Designing a minibinder against the encephalomyocarditis virus peptidase C3 domain

The target is the peptidase C3 domain of the encephalomyocarditis virus genome polyprotein: NPVMDFEKYVAKFVTAPIDFVYPTGVSTQTCLLVKGRTLAVNRHMAESDWSSIVVRGVTHARSTVRILAIAKAGKETDVSFIRLSSGPLFRDNTSKFVKADDVLPATSAPVIGIMNTDIPMMFTGTFLKAGVSVPVETGQTFNHCIHYKANTRKGWCGSALLADLGGKKKILGMHSAGSMGRTAASIVSQEMI

The starting binder has 88 residues: LKNKMNEEEFLKMTNELIDVLFDEDLNRRQKRRELRKVIRKQAPFIDDDDDIDEIVDALFGLYDNDADDYDAEIRKIFKKYGGIDDLL

The predicted pose of the binder on its target:
Amino acid sequence: NPVMDFEKYVAKFVTAPIDFVYPTGVSTQTCLLVKGRTLAVNRHMAESDWSSIVVRGVTHARSTVRILAIAKAGKETDVSFIRLSSGPLFRDNTSKFVKADDVLPATSAPVIGIMNTDIPMMFTGTFLKAGVSVPVETGQTFNHCIHYKANTRKGWCGSALLADLGGKKKILGMHSAGSMGRTAASIVSQEMI
Amino acid sequence: LKNKMNEEEFLKMTNELIDVLFDEDLNRRQKRRELRKVIRKQAPFIDDDDDIDEIVDALFGLYDNDADDYDAEIRKIFKKYGGIDDLL
């Protein structure tokens, strides 16, 4: 089965393109639709100087949204939640995300990424290690990350990272950074939501 | 005696149908059985087994063809049988 039910669900109902609109242009990345009007994005993007975002065809001025940057054990992560003030409600996807007490994959276990900047695109990789801190493109260093191996490209921030956890598939988090054939994703857990 | 459903009830049923369609623990035969259960419970005014099977086939069609908007398409499917839009 080339496309699994979980991956198809995540591509269809969890990932969405998000445009960050700047004075100089537009940057399109992937966001993760969580529930209600709340979505997850990379914190380094949420904190950048955009004036509006576009999600599912609806434009939201910065002044109309609420942004919550997430810390874990007192240290910054590359996760922000944005609560939109308008637009259609998202399906409640909380249960698709990893729980804090889930046993993460073994080293070299397969992972699947889903990027959605227009049409969902799947990529494959392997799990390396959790509990790491990584620098991102802005020079900031964020905690609560996963190193995984995949050939990612610029613009793949926010891509959902999926893994099989003892027979049950979950979203581990979202892509944050790539370096030298190693990449990093920021964990997004049900408890953070 | 329930012969209609309101918008909230319809959205609840829609979410349950989508959950079954994408449940990786169910094979297609099991999905069909669970979809029938949801329809019989949530839309009891649809009591003809042939109508229920037609709805289930249409729901699989959405999944098989990777429909863009499940909420809208499911509403179209059920509109044929009445009892949805009259409450809204």
């Amino acid at each position: 089965n080339p496309v699994m039910d979980f991956e198809k669900y995540v591509a269809k109902f969890v990932t969405a393109p998000i445009d960050f609109v700047y004075p100089t242009g537009v940057s399109t990345q992937t966001c993760l639709l969580v529930k209600g009007r709340t979505l997850a994005v990379n914190r380094h993007m949420a904190e950048s100087d955009w004036s509006s975002i576009v999600v599912r065809g609806v434009t939201h001025a910065r002044s109309t949204v609420r942004i919550l940057a997430i810390a874990k054990a007192g240290k910054e992560t590359d996760v922000s939640f944005i609560r939109l003030s308008s637009g259609p409600l998202f399906r409640d996807n909380t249960s698709k995300f990893v729980k804090a007490d889930d046993v993460l994959p073994a080293t070299s276990a397969p992972v699947i990424g889903i990027m959605n900047t227009d049409i969902p695109m799947m990529f494959t990789g392997t799990f390396l290690k959790a509990g790491v801190s990584v620098p991102v493109e802005t020079g900031q260093t964020f905690n609560h990350c996963i190193h995984y191996k995949a050939n990612t490209r610029k613009g793949w921030c926010g891509s959902a990272l999926l893994a099989d956890l003892g027979g049950k598939k979950k979203i581990l988090g979202m892509h944050s950074a790539g370096s030298m054939g190693r990449t990093a994703a920021s964990i997004v857990s049900q408890e953070m939501i | 005696l329930k012969n209609k459903m309101n918008e909230e009830e319809f959205l609840k049923m829609t979410n349950e149908l989508i959950d079954v369609l994408f449940d990786e623990d169910l094979n297609r035969r099991q999905k069909r059985r669970e979809l029938r259960k949801v329809i019989r419970k949530q839309a009891p005014f649809i009591d003809d087994d042939d109508d229920i099977d037609e709805i289930v086939d249409a729901l699989f069609g959405l999944y098989d063809n990777d429909a863009d908007d499940y909420d809208a398409e499911i509403r179209k499917i059920f509109k044929k049988y009445g009892g949805i839009d009259d409450l809204l």

All structures and binding outcomes here come from a model, and none has been measured.

What happens when the starting binder takes N to D at position 15, Y to E at 63, D to Q at 66 and A to Q at 67? Computed binding goes down sharply, so the start remains the parent sequence. In the parent, binder N15 hydrogen-bonds to target R91, binder Y63 to target D5 and K8, and binder D66 and A67 engage target K12. The new design cannot be placed reliably. Losing the tyrosine ring and the charge at 66 may matter, but no replacement is tested alone.

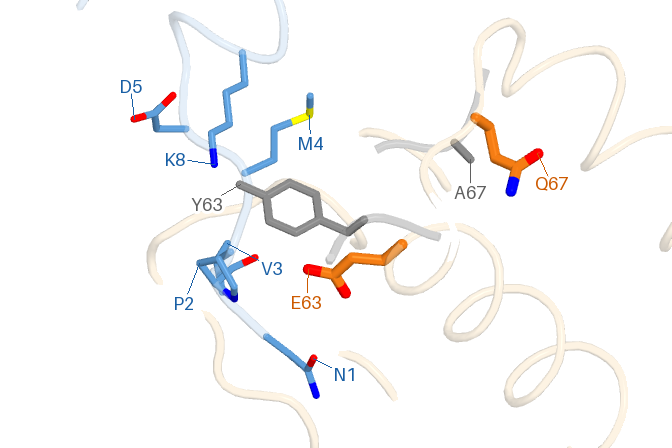
Y to E at position 63 and A to Q at 67, with old side chains in gray, new ones in orange, and target residues including D5 and K8 in blue. In every panel, a dashed line is a polar contact in that particular model; only those that persist from model to model count as bonds in the text.

What about E to Q at position 7, T to V at 14, Q to E at 30 and D to P at 68? The modelled interaction is about the same, and the parent sequence stays. Binder positions 7 and 30 have no lasting contact before or after. V14 only grazes target R91, and position 68 brushes target K12 as either residue, so little of the interface seems to be at stake.

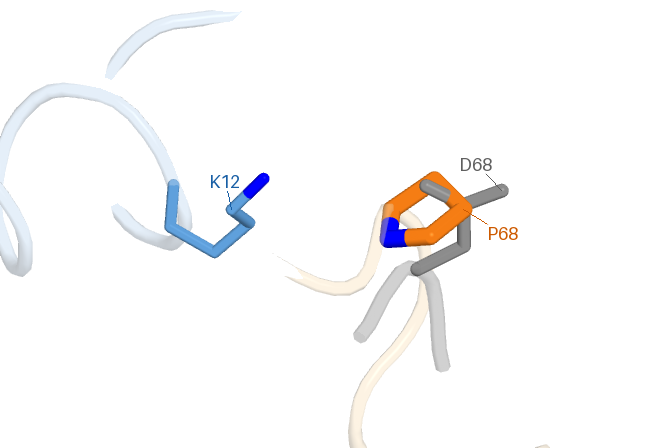
D to P at position 68, with target K12.

Does it matter if a binder loop takes P to I at position 44 and I to V at 46? Computed binding holds roughly level, and neither replacement is kept. Neither the old nor the new residues engage the target, and a few contacts gained elsewhere bring no clear benefit.

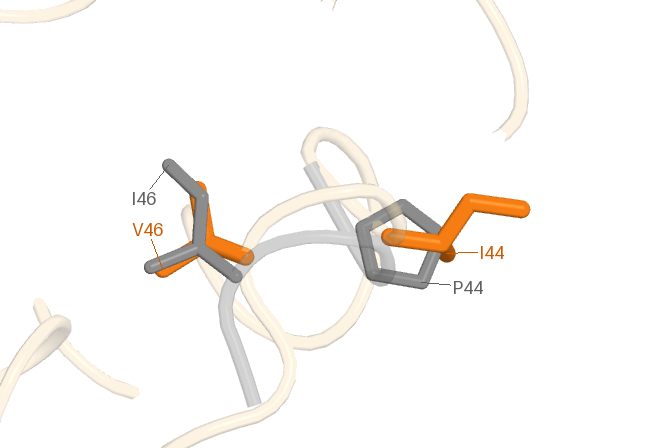
P to I at position 44 and I to V at 46, with no target residue near enough to draw.

How does the binder fare with F to W at position 22 and D to Y at 23? It underperforms badly in silico and is set aside. The parent's F22 rests against target K8, Y9 and F13, while its D23 skims target D5. Tryptophan may be too bulky for that site, though with two replacements and no dependable complex this is only an inference.

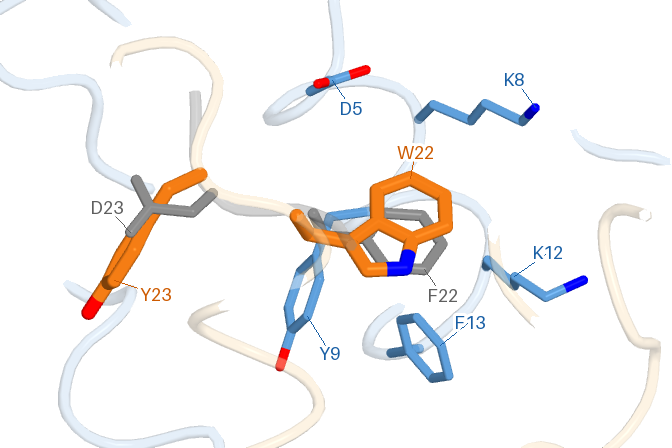
F to W at position 22 and D to Y at 23, with target D5, K8, Y9, K12 and F13.

What follows from T to V at position 14, N to D at 15, A to D at 67 and D to P at 68? The modelled interaction gets weaker, and the parent sequence stands. Binder D15 gains a salt bridge to target R91 and position 67 keeps its backbone hydrogen bond to target K12, but binder Y63 stops packing against target K8. Since V14 and P68 appeared harmless earlier, suspicion falls on the new aspartates or the combination. The contacts do not settle which.

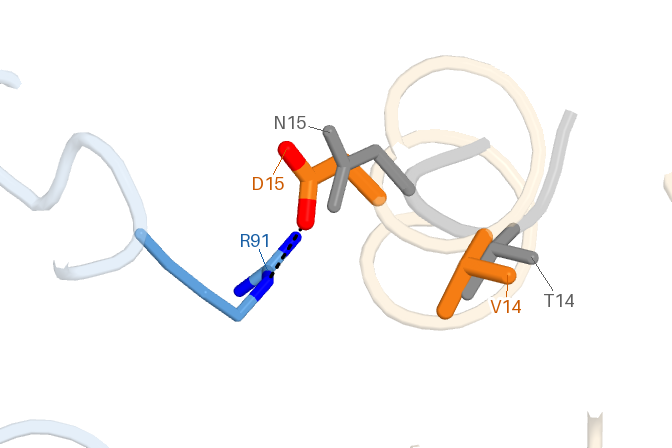
N to D at position 15 and T to V at 14, with target R91.

What is the effect of N to Y at position 15 with D to Q at 19? The pair is expected to hurt greatly and is dropped. Both parent residues reach from the first helix to target R91, N15 with a hydrogen bond and D19 with a salt bridge. The new placement is uncertain, but a bulky ring and a neutral amide plausibly suit the positive arginine less well.

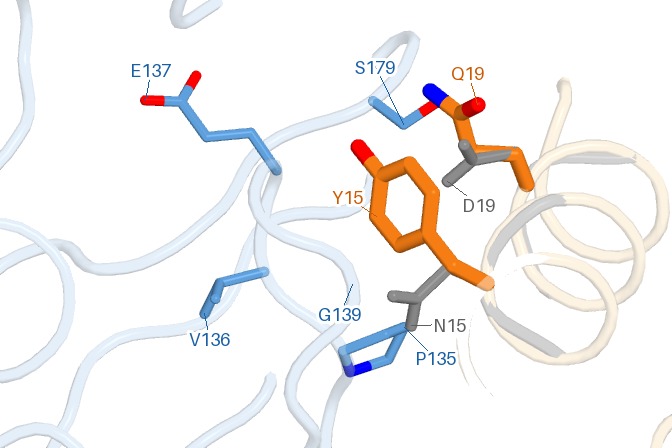
N to Y at position 15 and D to Q at 19, with the old binder overlaid on the new pose near target P135, V136 and E137.

And what of N to M at position 15, I to W at 18, D to T at 19 and A to W at 67? This set is computed to be highly unfavorable, so it is discarded. It removes the same two polar partners of target R91 and greatly enlarges binder I18, which lies against target F13 and R91. Lost charge pairing and crowding are both possible causes, with no trustworthy complex to tell them apart.

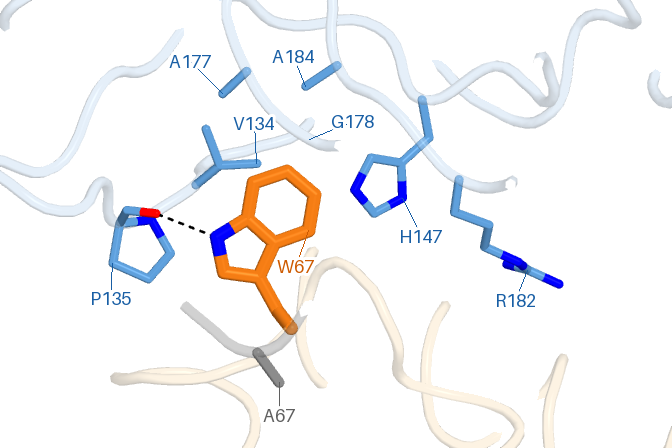
A to W at position 67, with the old binder overlaid on the new pose near target V134, H147 and R182.

How does the interface respond to D to S at position 25 and Y to D at 63? Computed binding goes down, and the parent sequence is retained. Binder S25 loses the salt bridge to target K168. Binder D63 forms one with target K8, but gives up tyrosine's hydrogen bond to target D5 and sets a negative charge beside that aspartate. Repulsion there would also fit the earlier design with glutamate at 63.

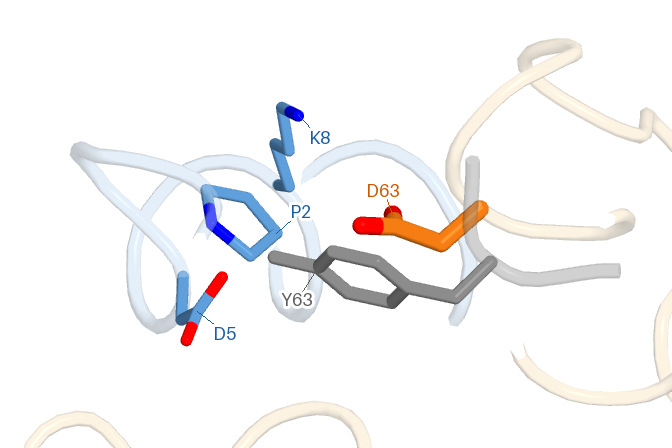
Y to D at position 63, with target P2, D5 and K8.

What comes of N to D at position 15, I to V at 18, F to Y at 22 and E to D at 24? This design outperforms the start in silico and becomes the parent sequence. Binder D15 turns a hydrogen bond with target R91 into a salt bridge, and binder D19 picks up target K96. Keeping their old partners, binder V18 adds target Y9 and binder Y22 adds target D5.

In the adjoining binder loop, E24 simply leaned on target K169. The shorter D24 forms a salt bridge with it, nestles against target M4 and D5, and hydrogen-bonds to the backbone of target D5 and F6. These gains apparently outweigh its closeness to the acidic target D5 and E7. No replacement earns the credit alone, and D15 has also appeared in two weaker designs.

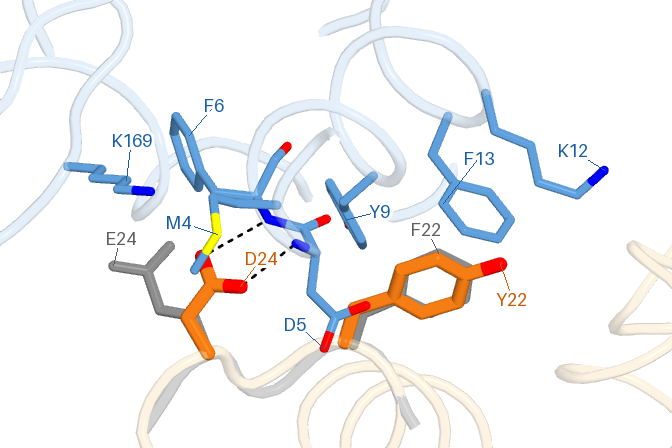
F to Y at position 22 and E to D at 24, with target residues including M4, D5, F6, Y9, F13 and K169.

Where do L to T at position 11, Q to Y at 42, G to S at 61 and D to K at 68 lead? The modelled interaction gets weaker, and none is carried forward. Binder position 11 loses a faint touch on target L89, while 42 and 61 stay out of contact. Binder K68 brings a positive charge near target K12, which may repel it, although that contact is marginal.

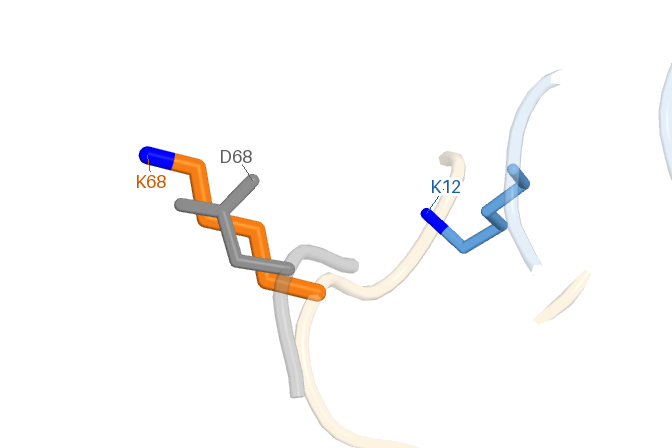
D to K at position 68, with target K12.

Do I to M at position 74 and L to S at 87 make a difference? Computed binding goes up, and both join the parent sequence. Position 74 lies in the binder's fourth helix and 87 in its tail, and neither holds a contact with the target before or after. The contacts leave this gain unexplained.

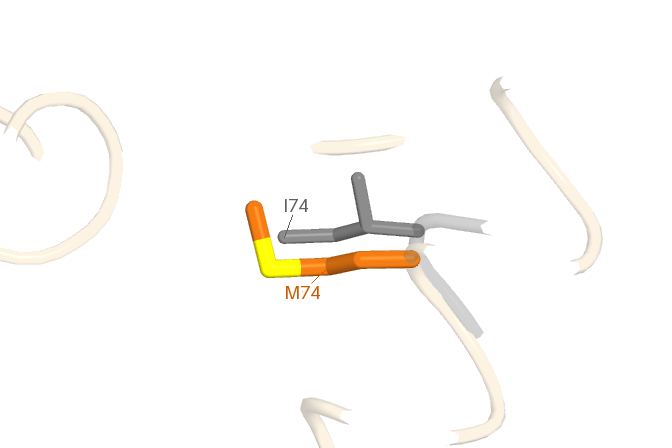
I to M at position 74, with no target residue near enough to draw.

What results from D to W at position 68 and D to M at 71? The pair is computed to be very unfavorable and is left behind. In the parent, D68 only brushes target K12 and D71 only brushes target L89, and the new design has no reliable placement. Such light contacts explain little, though trading two acids for large hydrophobic groups may weaken attraction to the target's nearby positive charges.

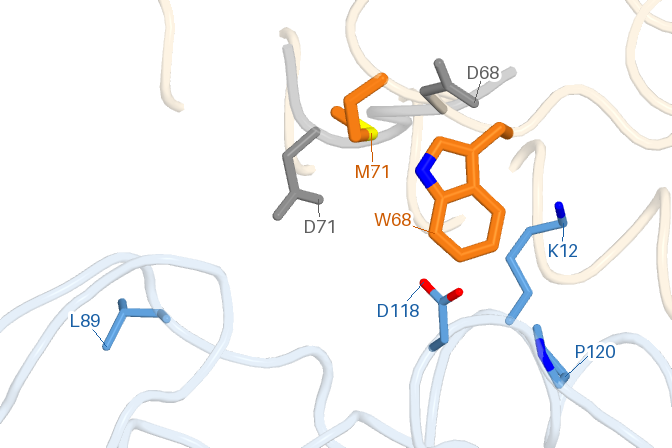
D to W at position 68 and D to M at 71, with target K12, L89, D118 and P120.

How do T to S at position 14 and A to K at 72 compare with the parent? They are expected to help, and both enter the parent sequence. Binder T14 already makes a backbone hydrogen bond to target R91 in this parent. Serine keeps it and also bonds through its side chain, perhaps because its hydroxyl turns more freely without threonine's methyl group. Binder position 72 stays out of contact, so serine is the likelier cause, though it is not isolated.

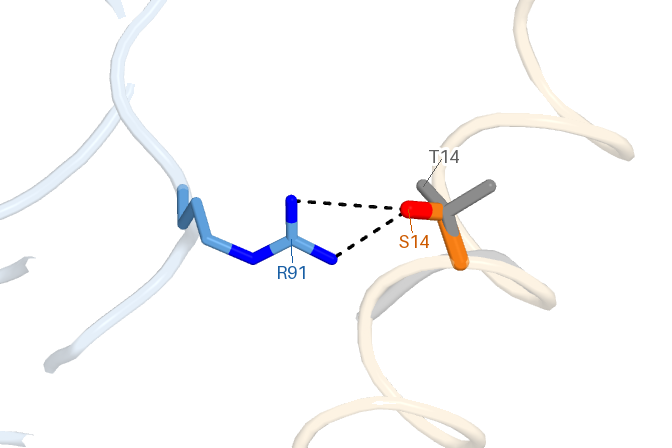
T to S at position 14, with target R91.

What happens with D to I at position 19 and D to K at 23? The modelled interaction gets much weaker, and the parent sequence is unchanged. Isoleucine cannot make binder D19's salt bridge to target K96, and lysine reverses the charge at a position that skims target D5. The new complex is too uncertain to read, but every design so far that removes D19 has fared similarly.

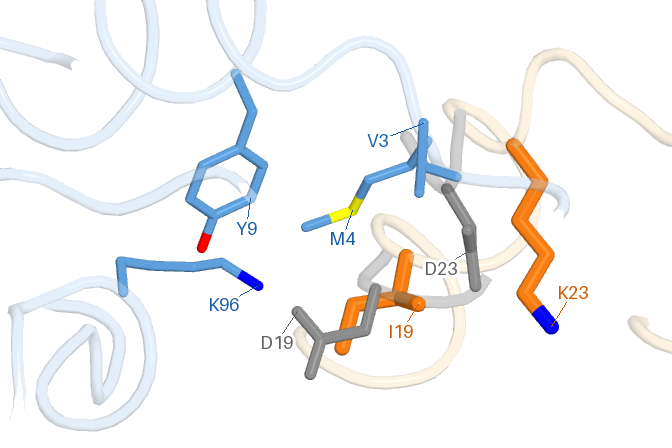
D to I at position 19 and D to K at 23, with target V3, M4, Y9 and K96.

What about V to W at position 18 with K to R at 31? The design underperforms by a wide margin in silico and is not kept. The parent's V18 fits against target Y9, F13 and R91, and its K31 pairs with target D5. No convincing complex emerges, but arginine preserves the charge at 31, so crowding by tryptophan is the likelier problem, in line with the earlier W18 design.

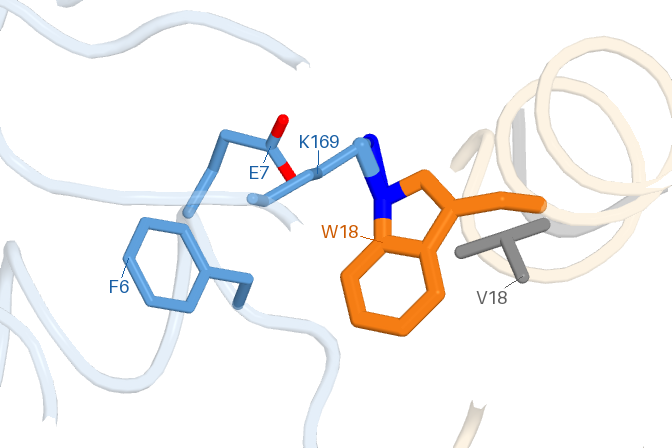
V to W at position 18, with the old binder overlaid on the new pose near target F6, E7 and K169.

How does the binder fare with D to R at position 23 and Y to F at 70? Computed binding goes down, and the parent sequence stays. Binder F70 lies against target K12 and F13 just as tyrosine does, and position 23 still only grazes target D5, so the contacts give no clear reason. Every replacement of binder D23 has come with a predicted loss, but always alongside another change.

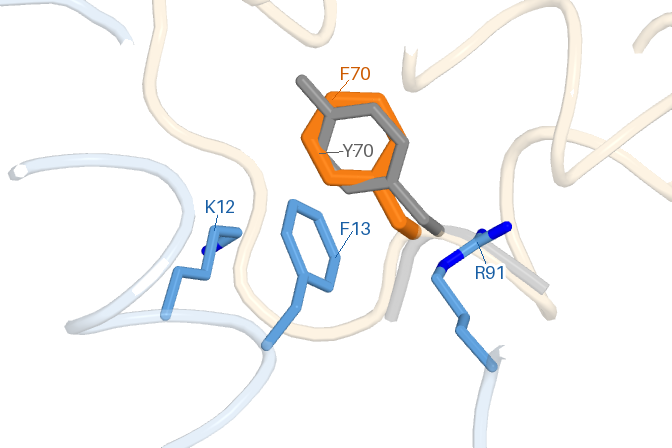
Y to F at position 70, with target K12, F13 and R91.

The best design overall carries S14, D15, V18, Y22, D24, K72, M74 and S87. It far outperforms the start in silico, and its interface is predicted with confidence.

Its sequence is: LKNKMNEEEFLKMSDELVDVLYDDDLNRRQKRRELRKVIRKQAPFIDDDDDIDEIVDALFGLYDNDADDYDKEMRKIFKKYGGIDDSL

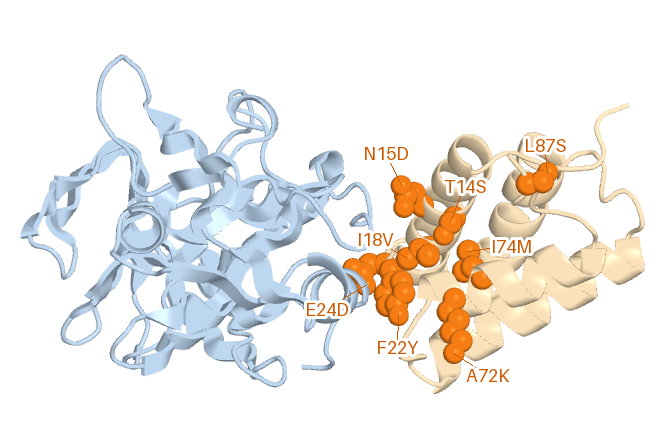
The whole final complex, with the target in pale blue, the binder in pale orange and the side chains that differ from the start as orange spheres.

The predictions favor a binder that covers target Y9 and F13 with moderately sized hydrophobic and aromatic side chains: valine at 18 and tyrosine at 22, with another tyrosine at 70 against target K12 and F13. Around that patch they favor acids facing the target's positive charges, with binder D15, D19 and D66 meeting target R91, K96 and K12 respectively. A small hydroxyl side chain at 14 adds a hydrogen bond to target R91, and the binder's backbone at 67 bonds to target K12. Target D5 is met by a positive residue at 31, a tyrosine at 63 and a short acid at 24 that bonds to its backbone.

The predictions argue against tryptophan at binder position 18 or 22, an acid at 63, the loss of D19 or D23, and a bulky or positive residue at 68. Because every design changes several positions at once, each of these preferences is an inference from combinations.